The target was a universal stress protein from Acetobacterium.

Target sequence: MKKILVPVDGSEISLKGADKAVELAKKFESEVTFLSVIETKPLFYGTGVIPTNSLELIKQIEDNQSEEFEKLLGSLLEKYKSSGLVLKKKVIAGAVDAEIEEFAKEEYFDLIVMGKRGMSAAKRFFVGSNTRKIIEIAPCSVLVVKD

Starting minibinder sequence: EPRIFLFLPVPVPGKTLPYEDFSEEVDLSSPNGLTKEELEALRDEYDFETEILELGGSFYLVVQLTKKQ

Structure prediction before any mutation:
């Protein structure tokens, strides 16, 4: 276990995923990368096109999200600075599941650790759309942390 | 105490696992996943409960890890 990828969106469950990933990294002497993905979606509506003013607002929103994620990930590096681990952060834009899969593959990650929203406490798994897609396409093992 | 579920990186070929020992005799290691040594290290801290989950018409081996104590 050399490289652990931790997708983080700021939710409490994603932060519990980060805590678990660091715990495992200490056990296996792994490096940890915290990843946030700025979700980009095609805008679809009737037959029209997005006005130019709307495109500028979208870019501003994306720039604000990037700044917020950089702050979040920086706070995680600070939180775990005494761990003795190699800690890295990355913010990218795209489709969440595709970007996670592609980044994990390209950078040779051995484990993806993610928090699960909406997963049932019962034995039956309810897998959210992004988590399900990542499990199906991941190039490595996926560890799901649920509260 | 968080609940932890480990998904292996490839679908399980077929759907048949040994009925007598799902939790201990199944080889959970893979070239793209955890090694046998890493799995043994987790067994020191966690009890493993193994199940098969169907996703998108494929079968995946899922291991629930429960902290010992």
């Amino acid at each position: 276990m050399k490289k652990i990828l931790v997708p983080v969106d700021g939710s409490e469950i994603s932060l519990k995923g980060a805590d678990k990933a660091v715990e495992l990294a200490k056990k296996f002497e792994s490096e940890v990368t915290f990843l946030s993905v700025i979700e980009t979606k095609p805008l679809f509506y009737g037959t029209g096109v997005i006005p130019t003013n709307s495109l500028e607002l979208i870019k501003q929103i994306e720039d604000n999200q990037s700044e917020e994620f950089e702050k979040l990930l920086g706070s995680l590096l600070e939180k775990y600075k005494s761990s003795g681990l190699v800690l890295k952060k990355k913010v990218i834009a795209g489709a969440v599941d595709a970007e996670i899969e592609e980044f994990a593959k390209e950078e040779y990650f051995d484990l993806i650790v993610m928090g699960k929203r909406g997963m049932s406490a019962a034995k039956r798994f309810f897998v959210g759309s992004n988590t399900r897609k990542i499990i199906e396409i991941a190039p490595c093992s996926v560890l799901v942390v649920k509260d | 105490e968080p609940r932890i579920f480990l998904f292996l990186p490839v679908p399980v070929p077929g759907k048949t696992l040994p009925y007598e020992d799902f939790s201990e005799e199944v080889d959970l290691s893979s070239p793209n996943g955890l090694t046998k040594e890493e799995l043994e290290a987790l067994r020191d801290e966690y009890d493993f409960e193994t199940e098969i989950l169907e996703l998108g018409g494929s079968f995946y081996l899922v291991v629930q890890l429960t902290k010992k104590q």

All structures and binding outcomes described here were computed, and none was measured experimentally.

The first round applied P2R/E45M/E49Y/K67D to the starting binder, the initial reference, and predicted affinity decreased sharply. No reliable binding pose emerged. In the reference, binder P2 lay against target V145, while E45 and K67 formed salt bridges with target K27 and E23, respectively; E49 had no consistent contact. An aspartate at 67 may have repelled E23, but no single substitution could be blamed.

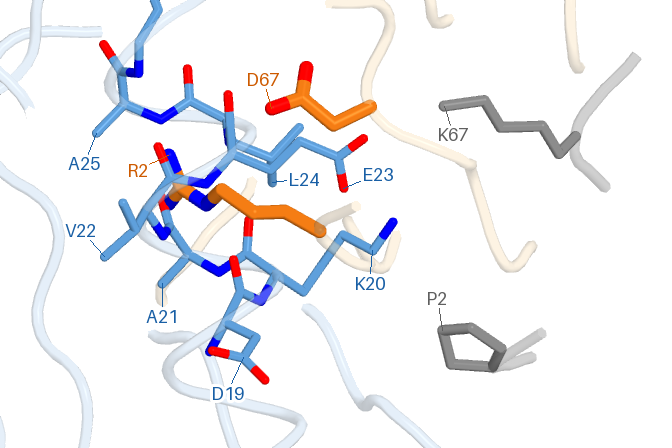
P2R and K67D overlaid on the reference pose near target K20, E23 and L24, with old side chains gray, new ones orange and target residues blue. Dashes in these pictures mark polar contacts in a single prediction; the text follows the consensus of the predictions, so the two can differ.

In round 2, K67R increased predicted affinity and became the reference. The arginine, on the binder's third strand, kept the salt bridge to target E23, although it approached the like-charged target K20 and binder P9 lost its packing on target C140 and S141. Its longer reach and broad guanidinium group may have suited E23 better, but the contacts alone did not explain the gain.

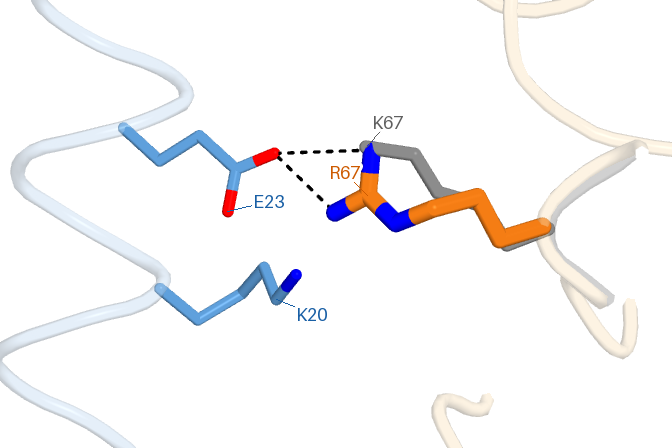
K67R with target K20 and E23.

E38I, in the binder's helix, was predicted to weaken binding in round 3 and was discarded. The glutamate had hydrogen-bonded to the backbone of target M1 and packed against M1 and F28, whereas isoleucine kept only the M1 packing. Binder L42 also shifted from target F28 to L24. The shorter, branched side chain probably left the F28 ring less well covered.

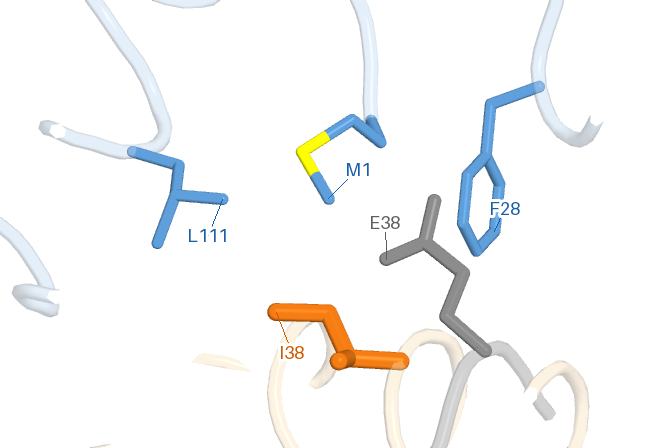
E38I with target M1, F28 and L111.

Round 4 tested the loop substitution G33P, which lowered predicted affinity and was not kept. The glycine's glancing contacts with target D110 and S141 disappeared, as did the packing of neighboring binder N32 on target C140. Proline restricts the backbone far more than glycine and may have distorted the loop.

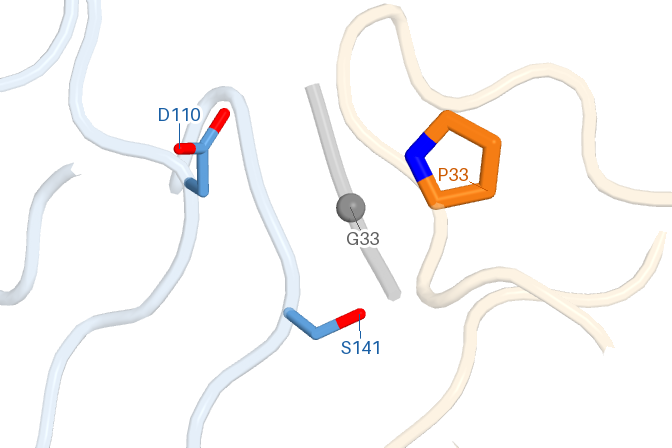
G33P with target D110 and S141.

R3Q/P31S was predicted to be helpful in round 5 and became the reference. On the binder's first strand, glutamine preserved the backbone hydrogen bond to target K146 while removing a positive charge beside that lysine. Loop position 31 had no consistent target contact before or after. Binder P9 regained target S141, and A41 lost target F28. Relief of repulsion was a plausible cause, although neither substitution was tested alone.

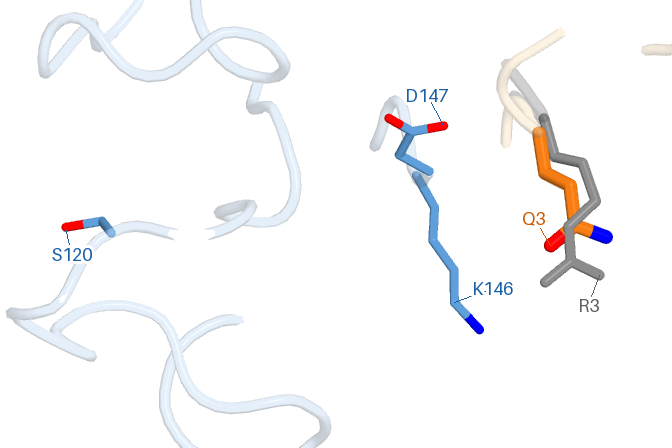
R3Q with target S120, K146 and D147.

With L55D/Y60H in round 6, predicted affinity was much lower, and the reference stood. Binder L55, on the second strand, had packed against target E136; aspartate merely grazed target R132. On the third strand, histidine still packed on target I135 but lost the tyrosine's hydrogen bond to that residue's backbone. Both an acid near E136 and the shorter ring could have contributed.

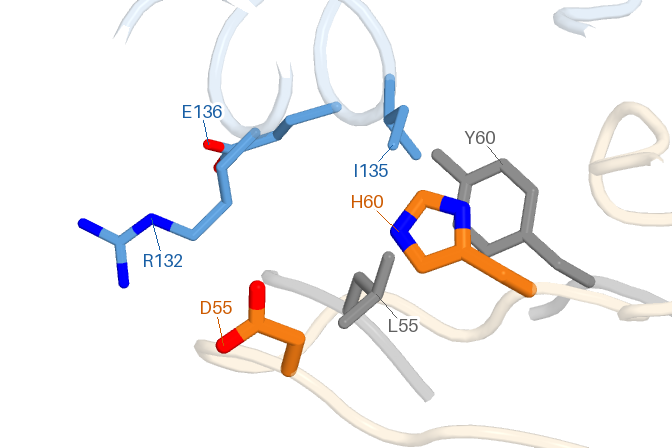
L55D and Y60H with target R132, I135 and E136.

Round 7 combined L8K/N32E/G33P/R67P, which was predicted to be very harmful and was rejected. The complex could not be modelled with confidence. Previously, binder L8 had brushed target S141, N32 had packed on C140, G33 had skimmed D110 and S141, and R67 had paired with E23. The set included the already unfavorable G33P, and a proline at 67 could not form the salt bridge and might have disrupted the strand.

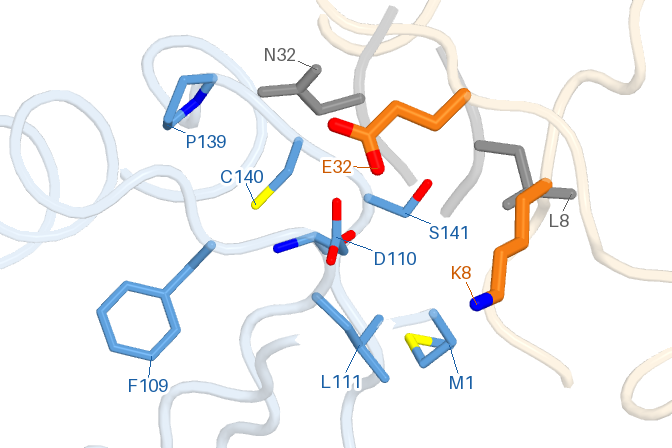
N32E and L8K overlaid on the reference pose near target D110, P139, C140 and S141.

In round 8, L8V/L34I/V62A/V63I was predicted to strengthen binding, and all four substitutions were carried forward. Binder V8 brushed target S141 as leucine had, and I34 added packing on S141 to the loop's existing contact with target M1. Third-strand positions 62 and 63 had lacked consistent contacts; now A62 packed on target F125 and I63 touched it lightly. Binder F7, P9 and A41 gained packing on target V127, C140 and F28, respectively, while N32 lost its packing on C140. The smaller alanine may have made room for F125, but individual contributions were not resolved.

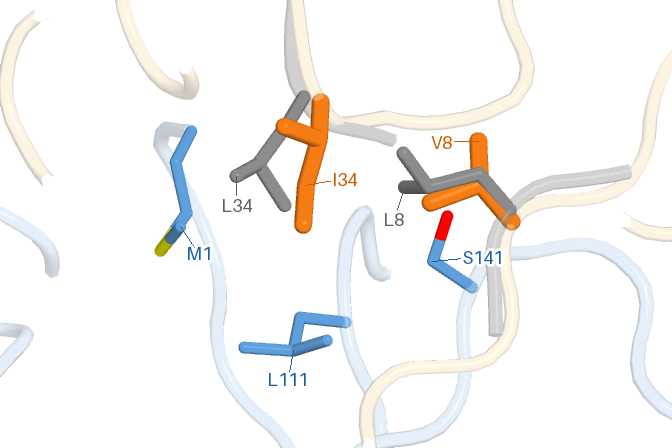
L34I and L8V with target M1, L111 and S141.

Q3L/E38D/L42R/R67E greatly decreased predicted affinity in round 9 and was dropped. No dependable pose was obtained. In the reference, binder Q3 bonded through its backbone to target K146, E38 engaged M1 and F28, L42 packed on K27 and F28, and R67 paired with E23. Likely liabilities included placing arginine beside K27, placing glutamate beside E23, and shortening the side chain that reached F28.

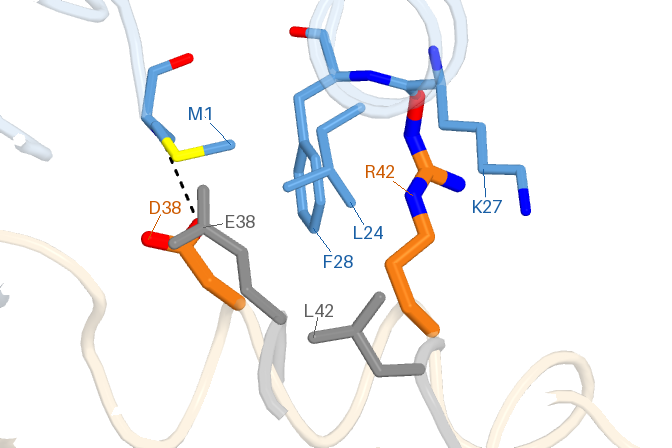
E38D and L42R with target M1, L24, K27 and F28.

Round 10 introduced F5A/F7M on the first strand; the variant was far inferior by the score and was not retained. Backbone hydrogen bonds to target V144 and V142 survived. However, A5 lost the phenylalanine's packing on target R124, F125 and K146, and M7 kept I135 but lost F125, V127 and V144. Binder E49 and E51 also lost packing on target R124 and F125, respectively. Strand pairing apparently could not compensate for the missing hydrophobic bulk.

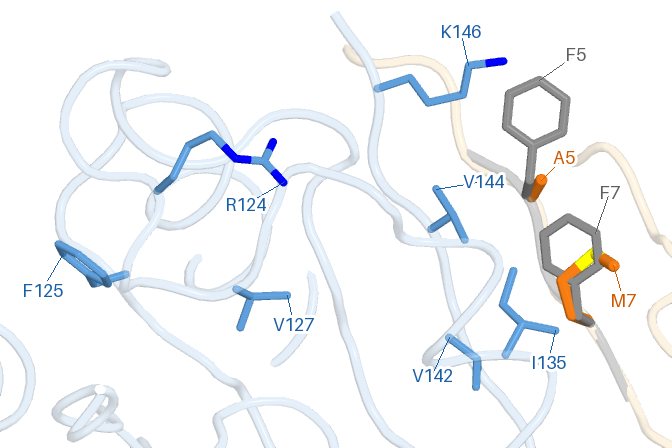
F7M and F5A with target R124, F125, V127, I135, V142, V144 and K146.

F5L alone left predicted affinity essentially unchanged in round 11, so the reference remained. Leucine kept the backbone bond to target V144 and the packing on F125, but gave up R124 and K146, and binder Q64 lost its hydrogen bond to R124. Position 5 thus seemed not to require an aromatic ring when a sizable hydrophobic side chain still met F125.

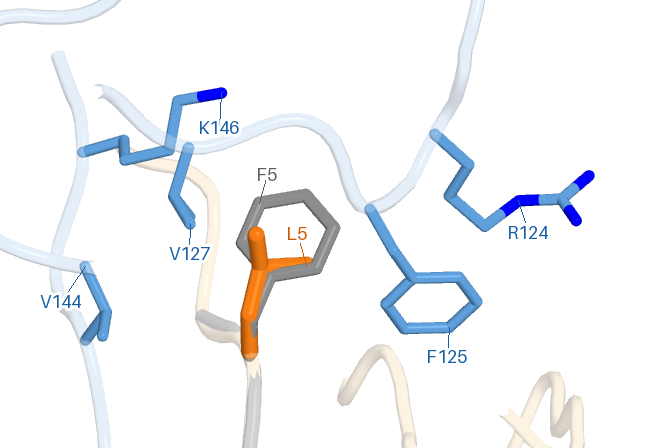
F5L with target R124, F125, V127, V144 and K146.

In round 12, E49F on the second strand was predicted to be harmless, though it offered no gain and was not adopted. Phenylalanine forfeited the salt bridge to target R124, still packed against that residue and additionally reached F125. The new nonpolar contact may have offset the lost charge pair.

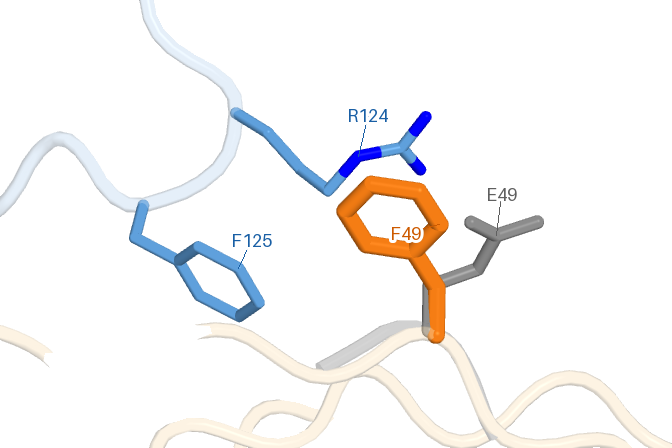
E49F with target R124 and F125.

Predicted affinity was about the same with E45Q in round 13, and the glutamate stayed. From the binder's helix, E45 had formed a salt bridge with target K27 while lying close to the like-charged E23. Glutamine only grazed both, so attraction and repulsion were removed together and may have cancelled.

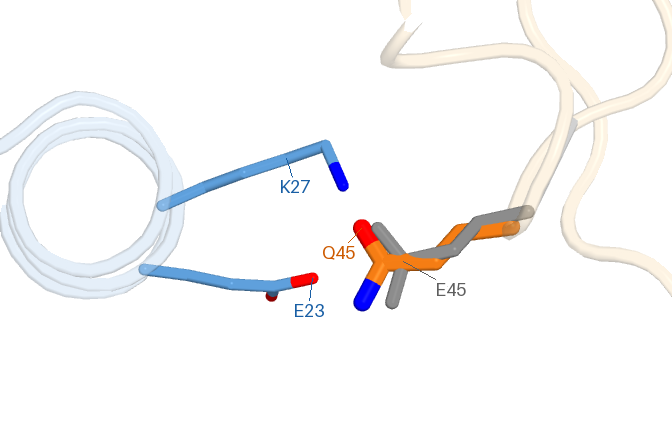
E45Q with target E23 and K27.

Round 14 examined E38M, which was neutral by the score and did not replace the reference. Methionine lost the hydrogen bond to the backbone of target M1 but packed on both M1 and F28. The contrast with E38I, albeit in an earlier background, suggested that reaching F28 with a long, flexible side chain mattered more than the hydrogen bond.

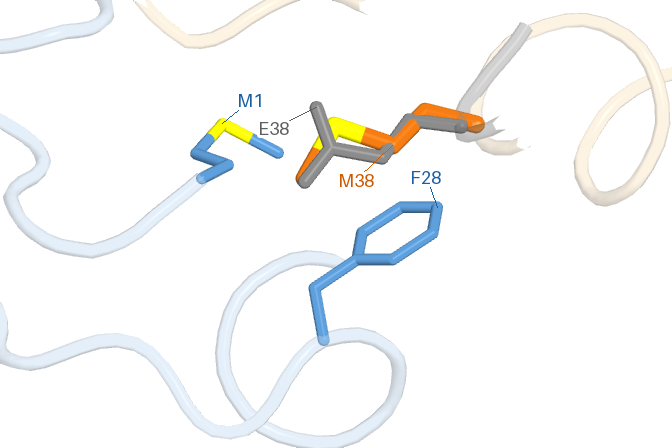
E38M with target M1 and F28.

F7M/I34R/Y60W/R67I was predicted to weaken binding severely in round 15 and was set aside. Its placement on the target was uncertain. The substitutions altered binder F7 in the hydrophobic patch around target V127 and I135, I34 against M1 and S141, Y60 with its hydrogen bond to I135, and R67 with its salt bridge to E23. Disturbing these separate sites together probably compounded the damage.

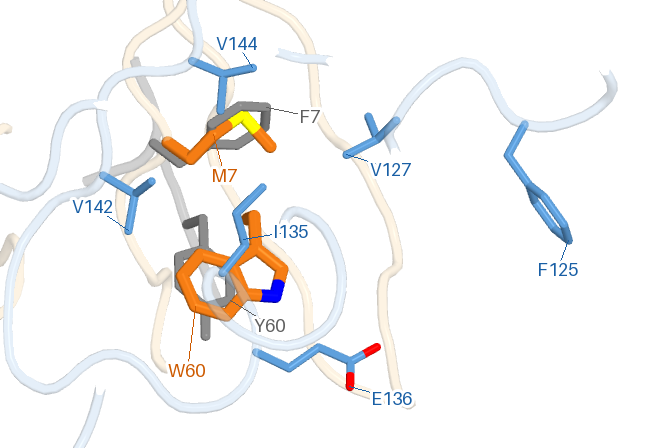
F7M and Y60W with target F125, V127, I135, E136, V142 and V144.

L55Y had little effect on predicted affinity in round 16, and leucine was retained. Tyrosine packed on target R132, I135 and E136, as leucine did in this reference, although binder G56 lost its backbone hydrogen bond to E136. The site appeared to accept a larger uncharged side chain without rewarding it.

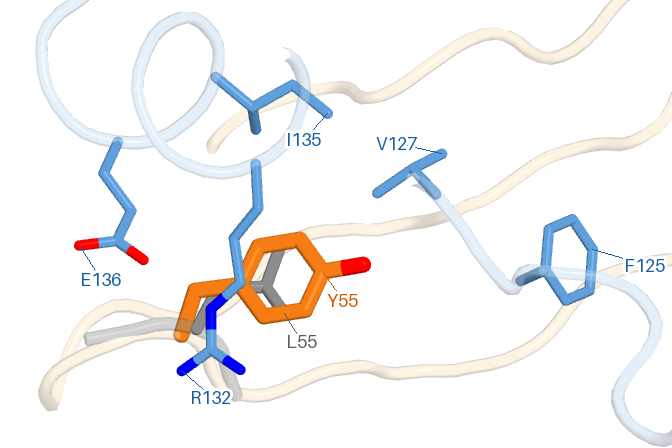
L55Y with target F125, V127, R132, I135 and E136.

In round 17, the loop substitution N32T was predicted to be harmless and left the reference in place. Asparagine had lightly touched target D110, P139, C140 and S141, and threonine did likewise except for P139. Exchanging small polar residues at such a marginal contact apparently mattered little.

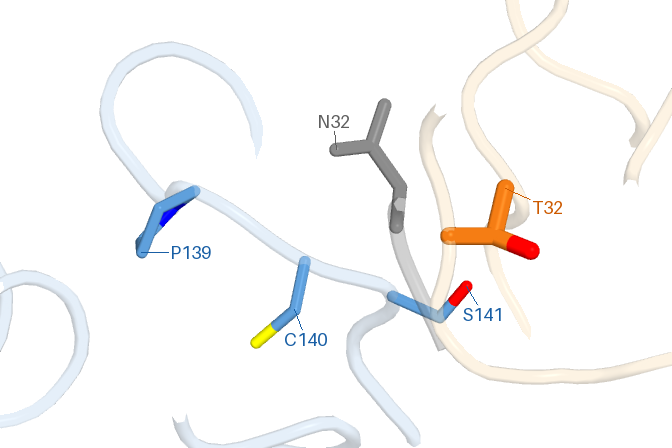
N32T with target P139, C140 and S141.

The best design was that of round 8, which carried R3Q/L8V/P31S/L34I/V62A/V63I/K67R. Its predicted affinity was far higher than that of the starting binder, and its interface was modelled with confidence.

Final sequence: EPQIFLFVPVPVPGKTLPYEDFSEEVDLSSSNGITKEELEALRDEYDFETEILELGGSFYLAIQLTRKQ

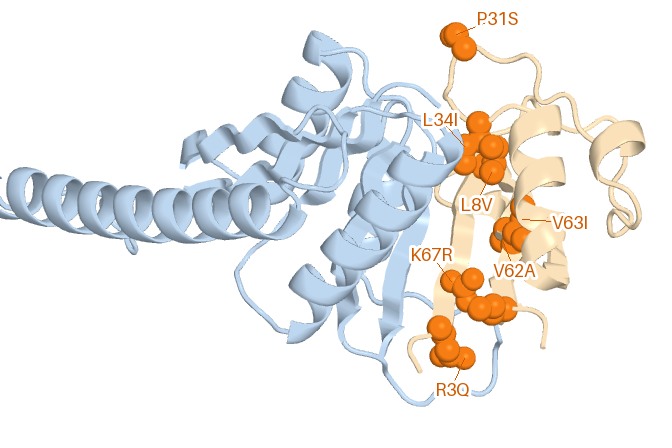
The whole final complex, with the target pale blue, the binder pale orange and side chains that differ from the start as orange spheres.

Overall, the predictions favored a binder whose first strand paired with target V142, V144 and K146 through the backbone of positions 7, 5 and 3. Large hydrophobic side chains accompanied this pairing: phenylalanine or leucine at 5 against target F125, and phenylalanine at 7 against F125, V127, I135 and V144. The best design also had a small residue at 62 beside F125, a bulky uncharged residue at 55, and tyrosine at 60 bonding to the I135 backbone. Around target M1 and F28, the predictions favored a long side chain at 38, supported by hydrophobic residues at 34 and 42. Arginine was preferred to lysine at 67, opposite target E23, and a neutral residue at 3 appeared to suit K146. The salt bridges from binder positions 45 and 49 were individually replaceable.

The predictions disfavored proline at 33, isoleucine at 38, and shrinking positions 5 and 7 together. Loss of the positive charge at 67, an acid at 55 and arginine at 34 or 42 also appeared best avoided, although each was seen only alongside other substitutions.